# Stepwise mutation of a nanobody against an ABC transporter protein

The target is an ABC transporter ATP-binding protein from Bacilli.

Target sequence: MSAIIELKDVNLAYTASQTTALEDVNLVIPRGSRTAIVGPNGAGKSSLFKVILGLEKPDTGQVRLLGQEAGLERLIAQKVAYIPQSSQVNWQFPATVFEIVLMGRFAHSKGMFRRPTKADRQIVEQALERLKIADLRHRQIDQLSGGQRQRVFLARALAQEAELYLMDEPLAGIDQATEIMIMDMLKEFQCEGKTSIVIHHDLTTLDAYFDHLVWLHKHVIDSGPMDETLTSENYQATYGIGNGLFLGNAKGGSHV

Starting nanobody, numbered sequentially: EVQLVESGGGLVQPGGSLTLSCAASGFIKNDLGMAWYRQAPGKKRELVAGISLEGWTKYDDSVKGRFTISRDNAKNSVYLQMNSLRAEDTAVYYCARVYLGILGEPYEVWGQGTLVTVSS

This is the structural model for those sequences.
Amino acid sequence: MSAIIELKDVNLAYTASQTTALEDVNLVIPRGSRTAIVGPNGAGKSSLFKVILGLEKPDTGQVRLLGQEAGLERLIAQKVAYIPQSSQVNWQFPATVFEIVLMGRFAHSKGMFRRPTKADRQIVEQALERLKIADLRHRQIDQLSGGQRQRVFLARALAQEAELYLMDEPLAGIDQATEIMIMDMLKEFQCEGKTSIVIHHDLTTLDAYFDHLVWLHKHVIDSGPMDETLTSENYQATYGIGNGLFLGNAKGGSHV
Amino acid sequence: EVQLVESGGGLVQPGGSLTLSCAASGFIKNDLGMAWYRQAPGKKRELVAGISLEGWTKYDDSVKGRFTISRDNAKNSVYLQMNSLRAEDTAVYYCARVYLGILGEPYEVWGQGTLVTVSS
């Protein structure tokens, strides 16, 4: 099974805050997986995404994406999509649904200044239709529900036509219908040979939603197939070594 | 380099009118459009009006019906027509270009600001 992401001995510290974000991170994420990344606040989950997106350069270590170590900026721009958590974005500006989704097509821009083509607009319309938000195309994004905003961000990622999808708490604070739509789409991505990596906080849904798991607390505690990696031992090592967490079943792991 | 040059501020009586102008230059990736913000003494800088690249507008409730934002795409300029001015409109008005970061959050590039004073 080939890897879509390989990190070797990756370290990252923020000098201004004197905060170590990532310590000796070694990680392999399989191509075609639905991978969850879990860990407490401050575990380095967002920093890990920033390294993958090329927004932070690690202090040391090696990053390999889609089988490449060189040319990563262009590779990321073309083949990696990011879906933010909708509640973390302050939308005072009157950006419409159509305008936000169109941003996904800038990944295919071949110059410093580009106008959207007719083909770009058609791809955007298809993404809006797939996520059942085409009737909202002219609505301002701050007038939408949390679930509707998540559909907009997912539509932007669809319009990019990426191979790797990074999602930051995409299920947080959204309605059940949108949650189902997101999870169905991740399964569709997997069937197309695409890869999803999700920062996820609800440990009770891990085995229902994902087939690969990463436990992170500044370094990788463990990673692997969901059925082998979702364990009480990994939970305790990640969230509370020695604090007596009552998971109830060291063998079961599914209620961590 | 992104530059924003505002003009048109000044002193005006209540009920009067003023037109603010902002000329923008420079490239921004993921450009969403332009906006006017204002900051009164002791208050936060707040959106007054915005206009997207496709021409969609938004206004703060306190200025709806009195202020109009418009743009000239050929000159890369944005305008704020302010009518029926009131004392509470007194503020420093800032032109901004708004763009989207890769993580999906909006950012602003600001001008230097122009003072509007509404007083007898």

All structures and outcomes here are computed predictions, untested by experiment.

## Step 1

Problem: Does mutating the binder's lysine 58 to histidine compromise recognition of the target?

Solution: Yes, predicted recognition is severely compromised. In the CDR2 loop, Lys58 forms a salt bridge with target Asp142, hydrogen-bonds to the backbone of Gln92 and rests against Pro94. The histidine variant cannot be placed reliably, perhaps because a shorter, mostly neutral side chain cannot keep those polar links.

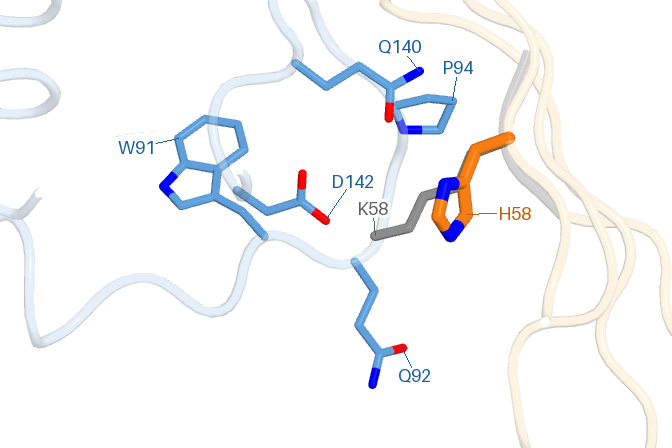
Lysine 58 (gray) to histidine (orange), overlaid on the earlier pose, with target Gln92, Pro94 and Asp142 (blue). Here and below, any dashes link polar atoms that lie close in one sampled model; the text follows the consensus of the predictions, so the two can differ.

## Step 2

Problem: Does changing the binder's lysine 58 to leucine tend to improve or spoil binding?

Solution: It is predicted to spoil it badly, leaving the binding geometry uncertain. Leucine could plausibly touch target Pro94, but offers neither a charge for Asp142 nor a hydrogen bond for Gln92.

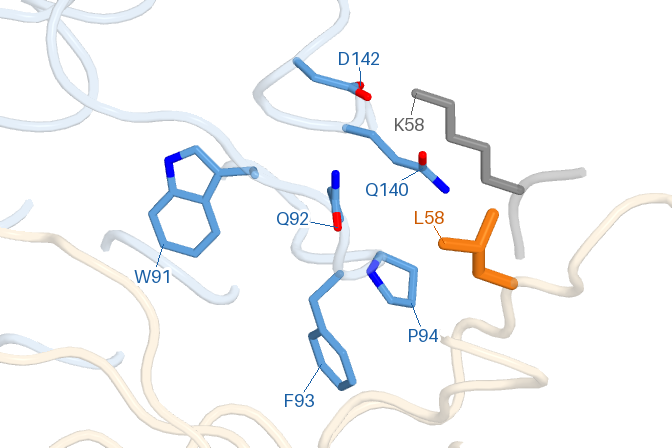
Lysine 58 to leucine, with target Gln92, Pro94 and Asp142.

## Step 3

Problem: Do the binder mutations glycine 33 to phenylalanine and leucine 103 to aspartate together cost us anything in binding?

Solution: Yes, much predicted binding is lost, and no dependable pose emerges. Originally, Gly33 in CDR1 grazes target Phe93, while Leu103 in CDR3 lies against target Leu55 and Tyr82. Added bulk at the first site or charge at the second, a hydrophobic patch, could be responsible.

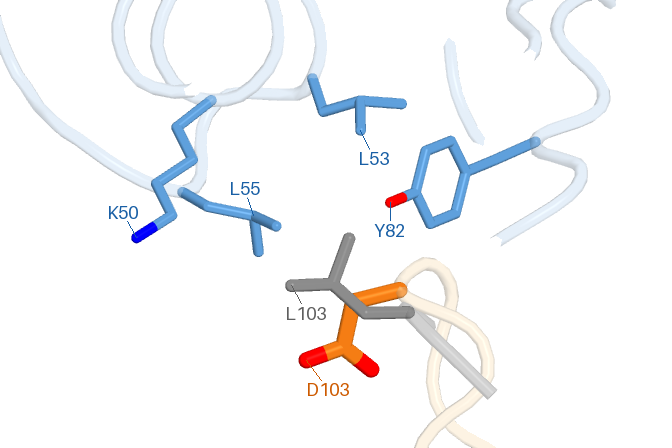
Leucine 103 to aspartate, with target Lys50, Leu53, Leu55 and Tyr82.

## Step 4

Problem: With serine 52 to isoleucine and lysine 58 to methionine, does the nanobody bind less well than the best design so far?

Solution: Yes, it is predicted to bind less well, and its placement is uncertain. Ser52 in CDR2 hydrogen-bonds to target Glu99, which isoleucine's side chain cannot do, and methionine lacks lysine's charge. Either loss may matter.

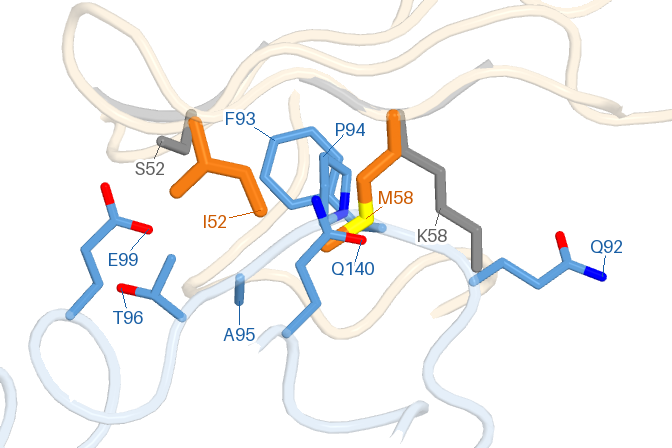
Serine 52 to isoleucine and lysine 58 to methionine, overlaid on the earlier pose, with target Gln92, Pro94 and Glu99.

## Step 5

Problem: Is the binder with glycine 104 to lysine an improvement over the best design so far?

Solution: No, it is a predicted setback. Gly104 in CDR3 lightly brushes target Pro84, Val89, Trp91 and Arg156. Lysine lies against Arg156, and binder Asn30 loses contact with target Met103. The site may have little room for a side chain, and adjacent positive charges may add to the cost.

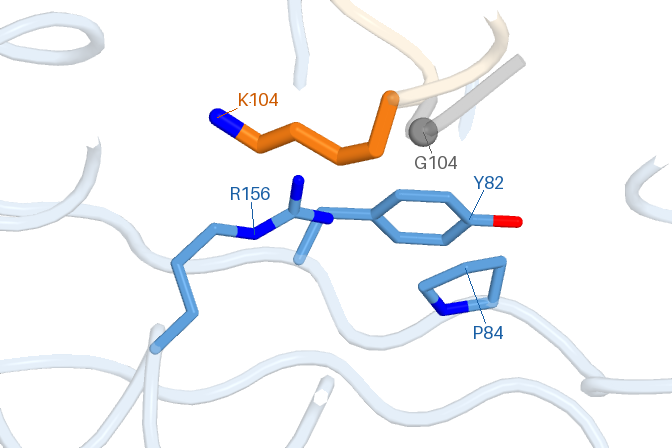
Glycine 104 to lysine, with target Tyr82, Pro84 and Arg156.

## Step 6

Problem: Relative to the best design so far, does asparagine 30 to isoleucine make the nanobody a tighter or looser binder?

Solution: Tighter, as modelled, and the mutation is carried forward. Asn30 in CDR1 contacts only target Met103, whereas isoleucine also reaches Phe106, Phe113 and Pro116. This hydrophobic cluster probably suits a branched hydrocarbon better than a polar amide. Binder Leu100 also gains contact with target Arg156.

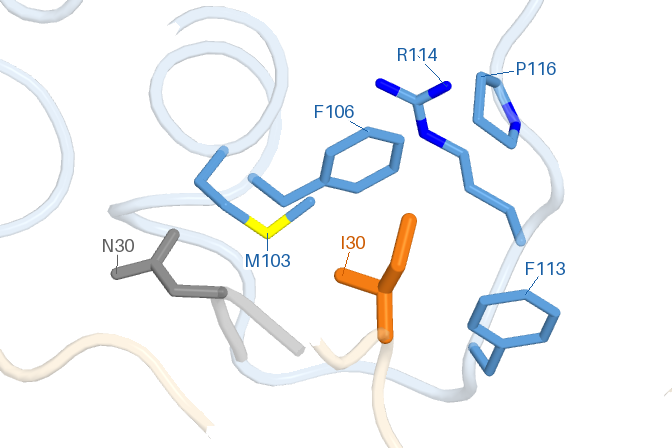
Asparagine 30 to isoleucine, the old binder overlaid on the new pose, with target Met103, Phe106, Phe113 and Pro116.

## Step 7

Problem: Does mutating the binder's glycine 104 to phenylalanine compromise recognition?

Solution: Yes, predicted recognition suffers greatly. Where glycine only skims the surface, the ring presses against target Pro84, Ile100, Phe153 and Arg156, but binder Pro106 loses target Trp91. Despite the added contacts, the loop seems to need glycine's small size or backbone freedom.

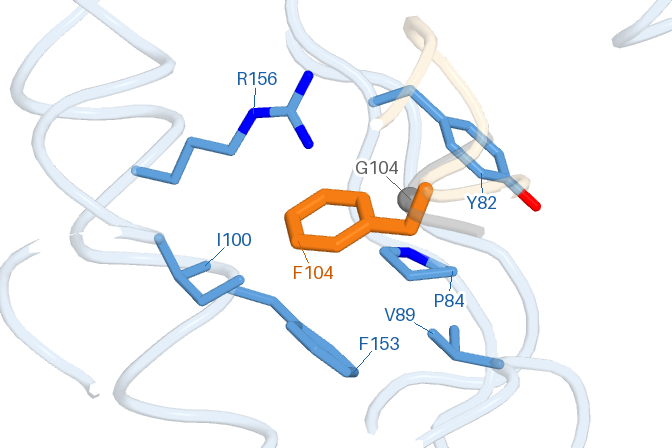
Glycine 104 to phenylalanine, with target Pro84, Ile100, Phe153 and Arg156.

## Step 8

Problem: Does changing the binder's leucine 32 to tyrosine tend to improve or spoil binding?

Solution: It is expected to spoil it severely. Leu32 in CDR1 nestles among target Trp91, Phe93, Ala95, Ile100 and Met103. Tyrosine contacts Met103 and Phe106 in a shifted pose, suggesting that it is too large for the site. Binder Leu53 gains a backbone hydrogen bond to target Glu99, but binder Ile30 loses target Met103 and Pro116, and binder Leu100 loses target Trp91.

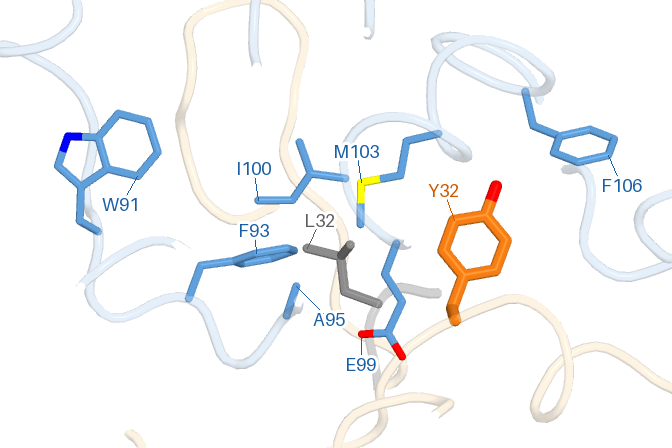
Leucine 32 to tyrosine, with target Trp91, Phe93, Met103 and Phe106.

## Step 9

Problem: Does the binder mutation threonine 57 to lysine cost us anything in binding?

Solution: No, predicted binding holds about level, and the mutation is not kept. Neither side chain at this CDR2 position steadily touches the target, which may explain the tolerance. A new contact between binder Glu54 and target Phe98 brings no evident benefit.

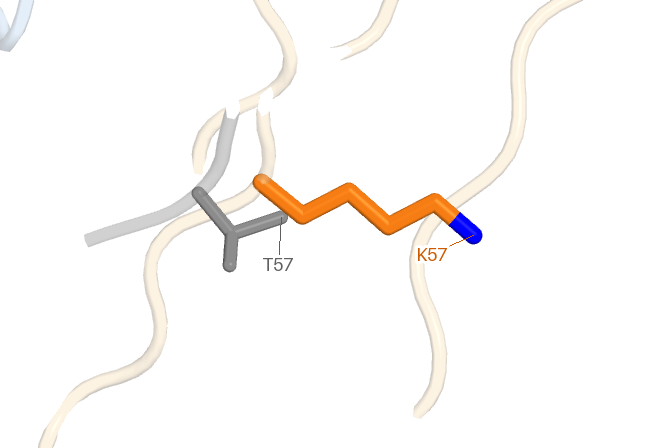
Threonine 57 to lysine, with no target residue near enough to draw.

## Step 10

Problem: With isoleucine 28 to threonine and glycine 55 to tyrosine, does the nanobody bind less well than the best design so far?

Solution: No, it is predicted to bind better, and both mutations are kept. In CDR1, Ile28's backbone-to-backbone hydrogen bond with target Phe113 gives way to threonine's faint contacts with Gly111, Met112 and Phe113, while binder Phe27 settles against Phe113. In CDR2, glycine and tyrosine alike only graze target Glu99. These contacts do not clearly explain the gain.

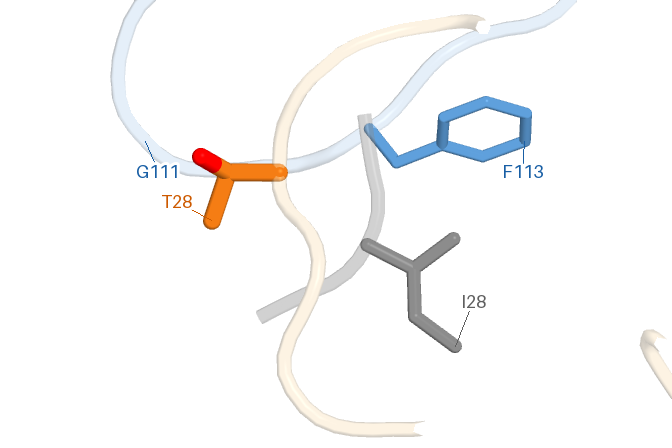
Isoleucine 28 to threonine, the old binder overlaid on the new pose, with target Gly111 and Phe113.

## Step 11

Problem: Is the binder with glycine 104 to aspartate an improvement over the best design so far?

Solution: No, it is a large predicted setback. Glycine lightly touches target Val89, Trp91, Phe153 and Arg156, while the aspartate variant finds no reliable pose. Even a charge complementary to Arg156 fares poorly, again suggesting that space or loop shape is the constraint.

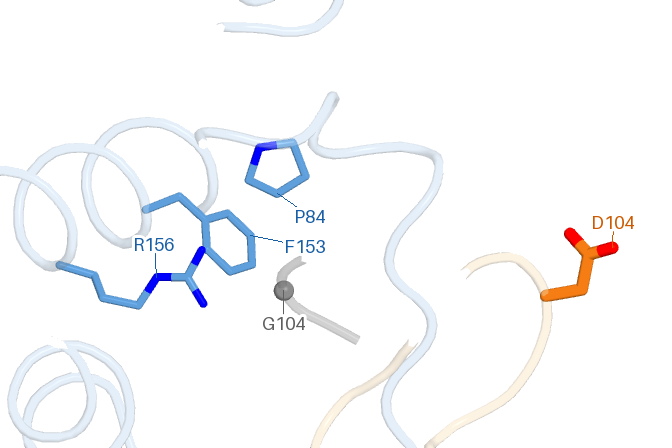
Glycine 104 to aspartate, overlaid on the earlier pose, with target Pro84, Phe153 and Arg156.

## Step 12

Problem: Does tyrosine 55 to serine make the nanobody a tighter or looser binder?

Solution: Neither; computed affinity roughly matches the best design so far, so tyrosine stays. Both residues merely brush target Glu99, although binder Leu53 gains packing and a backbone hydrogen bond there. The aromatic ring therefore seems unnecessary for the gain in step 10.

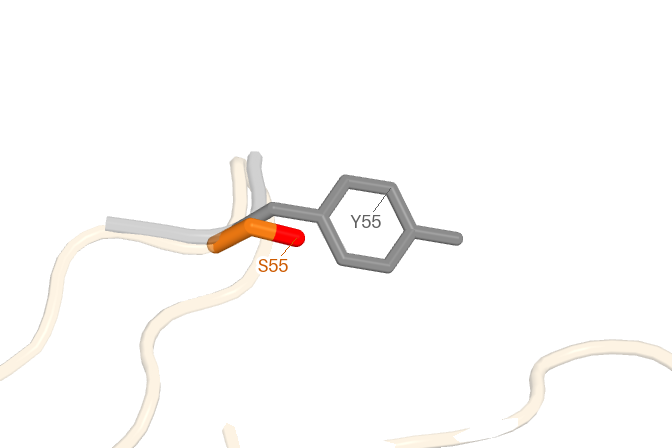
Tyrosine 55 to serine, with no target residue near enough to draw.

## Step 13

Problem: Does mutating the binder's glutamate 108 to arginine compromise recognition?

Solution: No, predicted recognition improves, and the mutation is kept. Glu108 in CDR3 has no lasting target contact, whereas arginine hydrogen-bonds to the backbone of target Trp91. Its longer reach and ability to donate hydrogen bonds probably help. Binder Leu47 gains contact with target Gln92, while binder Leu32 loses target Trp91.

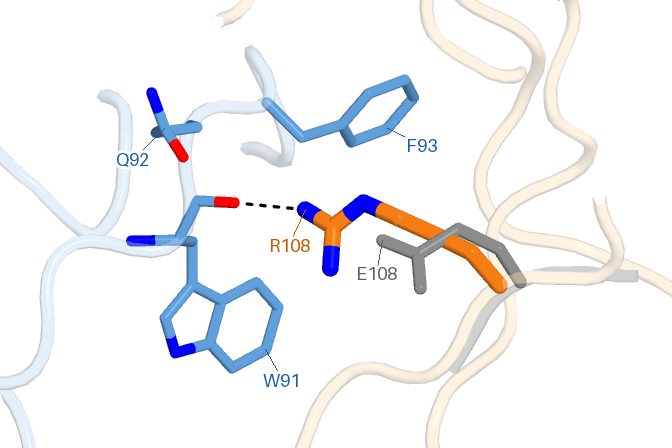
Glutamate 108 to arginine, with target Trp91, Gln92 and Phe93.

## Step 14

Problem: Does changing the binder's leucine 32 to glycine tend to improve or spoil binding?

Solution: It is predicted to spoil it badly. Leucine's contacts with target Phe93, Ala95, Glu99 and Met103 vanish, the nanobody shifts, and its Ile30 loses target Met103, Phe106 and Pro116. Binder Tyr99 and Pro106 pick up target Phe113 and Asn90, respectively, without compensating. Leu32 appears to anchor its loop.

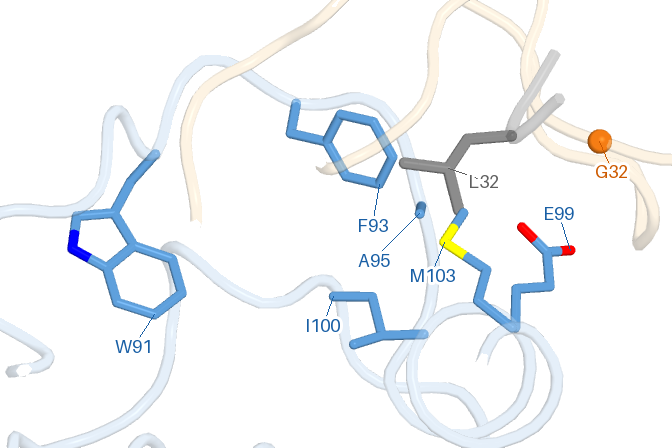
Leucine 32 to glycine, with target Phe93, Ala95, Glu99 and Met103.

## Step 15

Problem: Does leucine 32 to tyrosine cost us anything in binding when made in the best design so far?

Solution: Yes, predicted binding falls sharply. Leucine's fit against target Phe93, Ala95, Glu99 and Met103 gives way to an uncertain pose. With steps 8 and 14, this suggests a site suited to a medium-sized hydrophobic side chain.

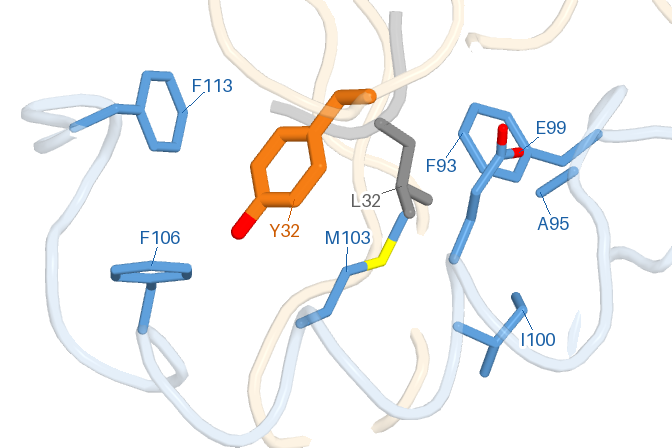
Leucine 32 to tyrosine, with target Phe93, Ala95, Glu99 and Met103.

## What the predictions favor

The best design overall combines isoleucine 28 to threonine, asparagine 30 to isoleucine, glycine 55 to tyrosine and glutamate 108 to arginine. It is predicted to bind far better than the start, with a confidently modelled interface.

Final sequence: EVQLVESGGGLVQPGGSLTLSCAASGFTKIDLGMAWYRQAPGKKRELVAGISLEYWTKYDDSVKGRFTISRDNAKNSVYLQMNSLRAEDTAVYYCARVYLGILGEPYRVWGQGTLVTVSS

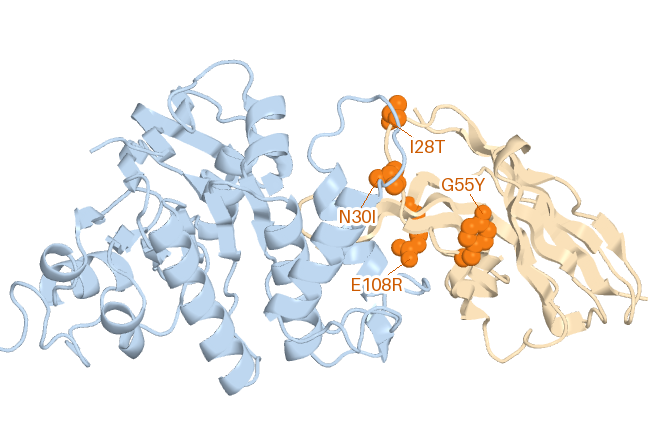
The final complex, with the target pale blue, the binder pale orange and side chains differing from the start as orange spheres.

The predictions favor aliphatic side chains at binder positions 30 and 32: isoleucine against target Met103, Phe106 and Pro116, and leucine against target Phe93, Ala95 and Met103. Binder Leu100, Ile102 and Leu103 extend this hydrophobic contact across target Trp91, Leu55 and Tyr82.

Among polar residues, they favor binder Arg108 reaching the backbone of target Trp91, and retain binder Ser52 and Glu54 bonding with target Glu99 and Arg121. Lysine is preferred at binder position 58, although the final model shows only its contact with target Pro94, so the salt bridge's importance is uncertain.

Binder positions 55 and 57 tolerate the alternatives tried. The predictions disfavor replacing the binder's Lys58 with neutral residues, making Leu32 much larger or smaller, and giving Gly104 a side chain, whether positive, negative or aromatic.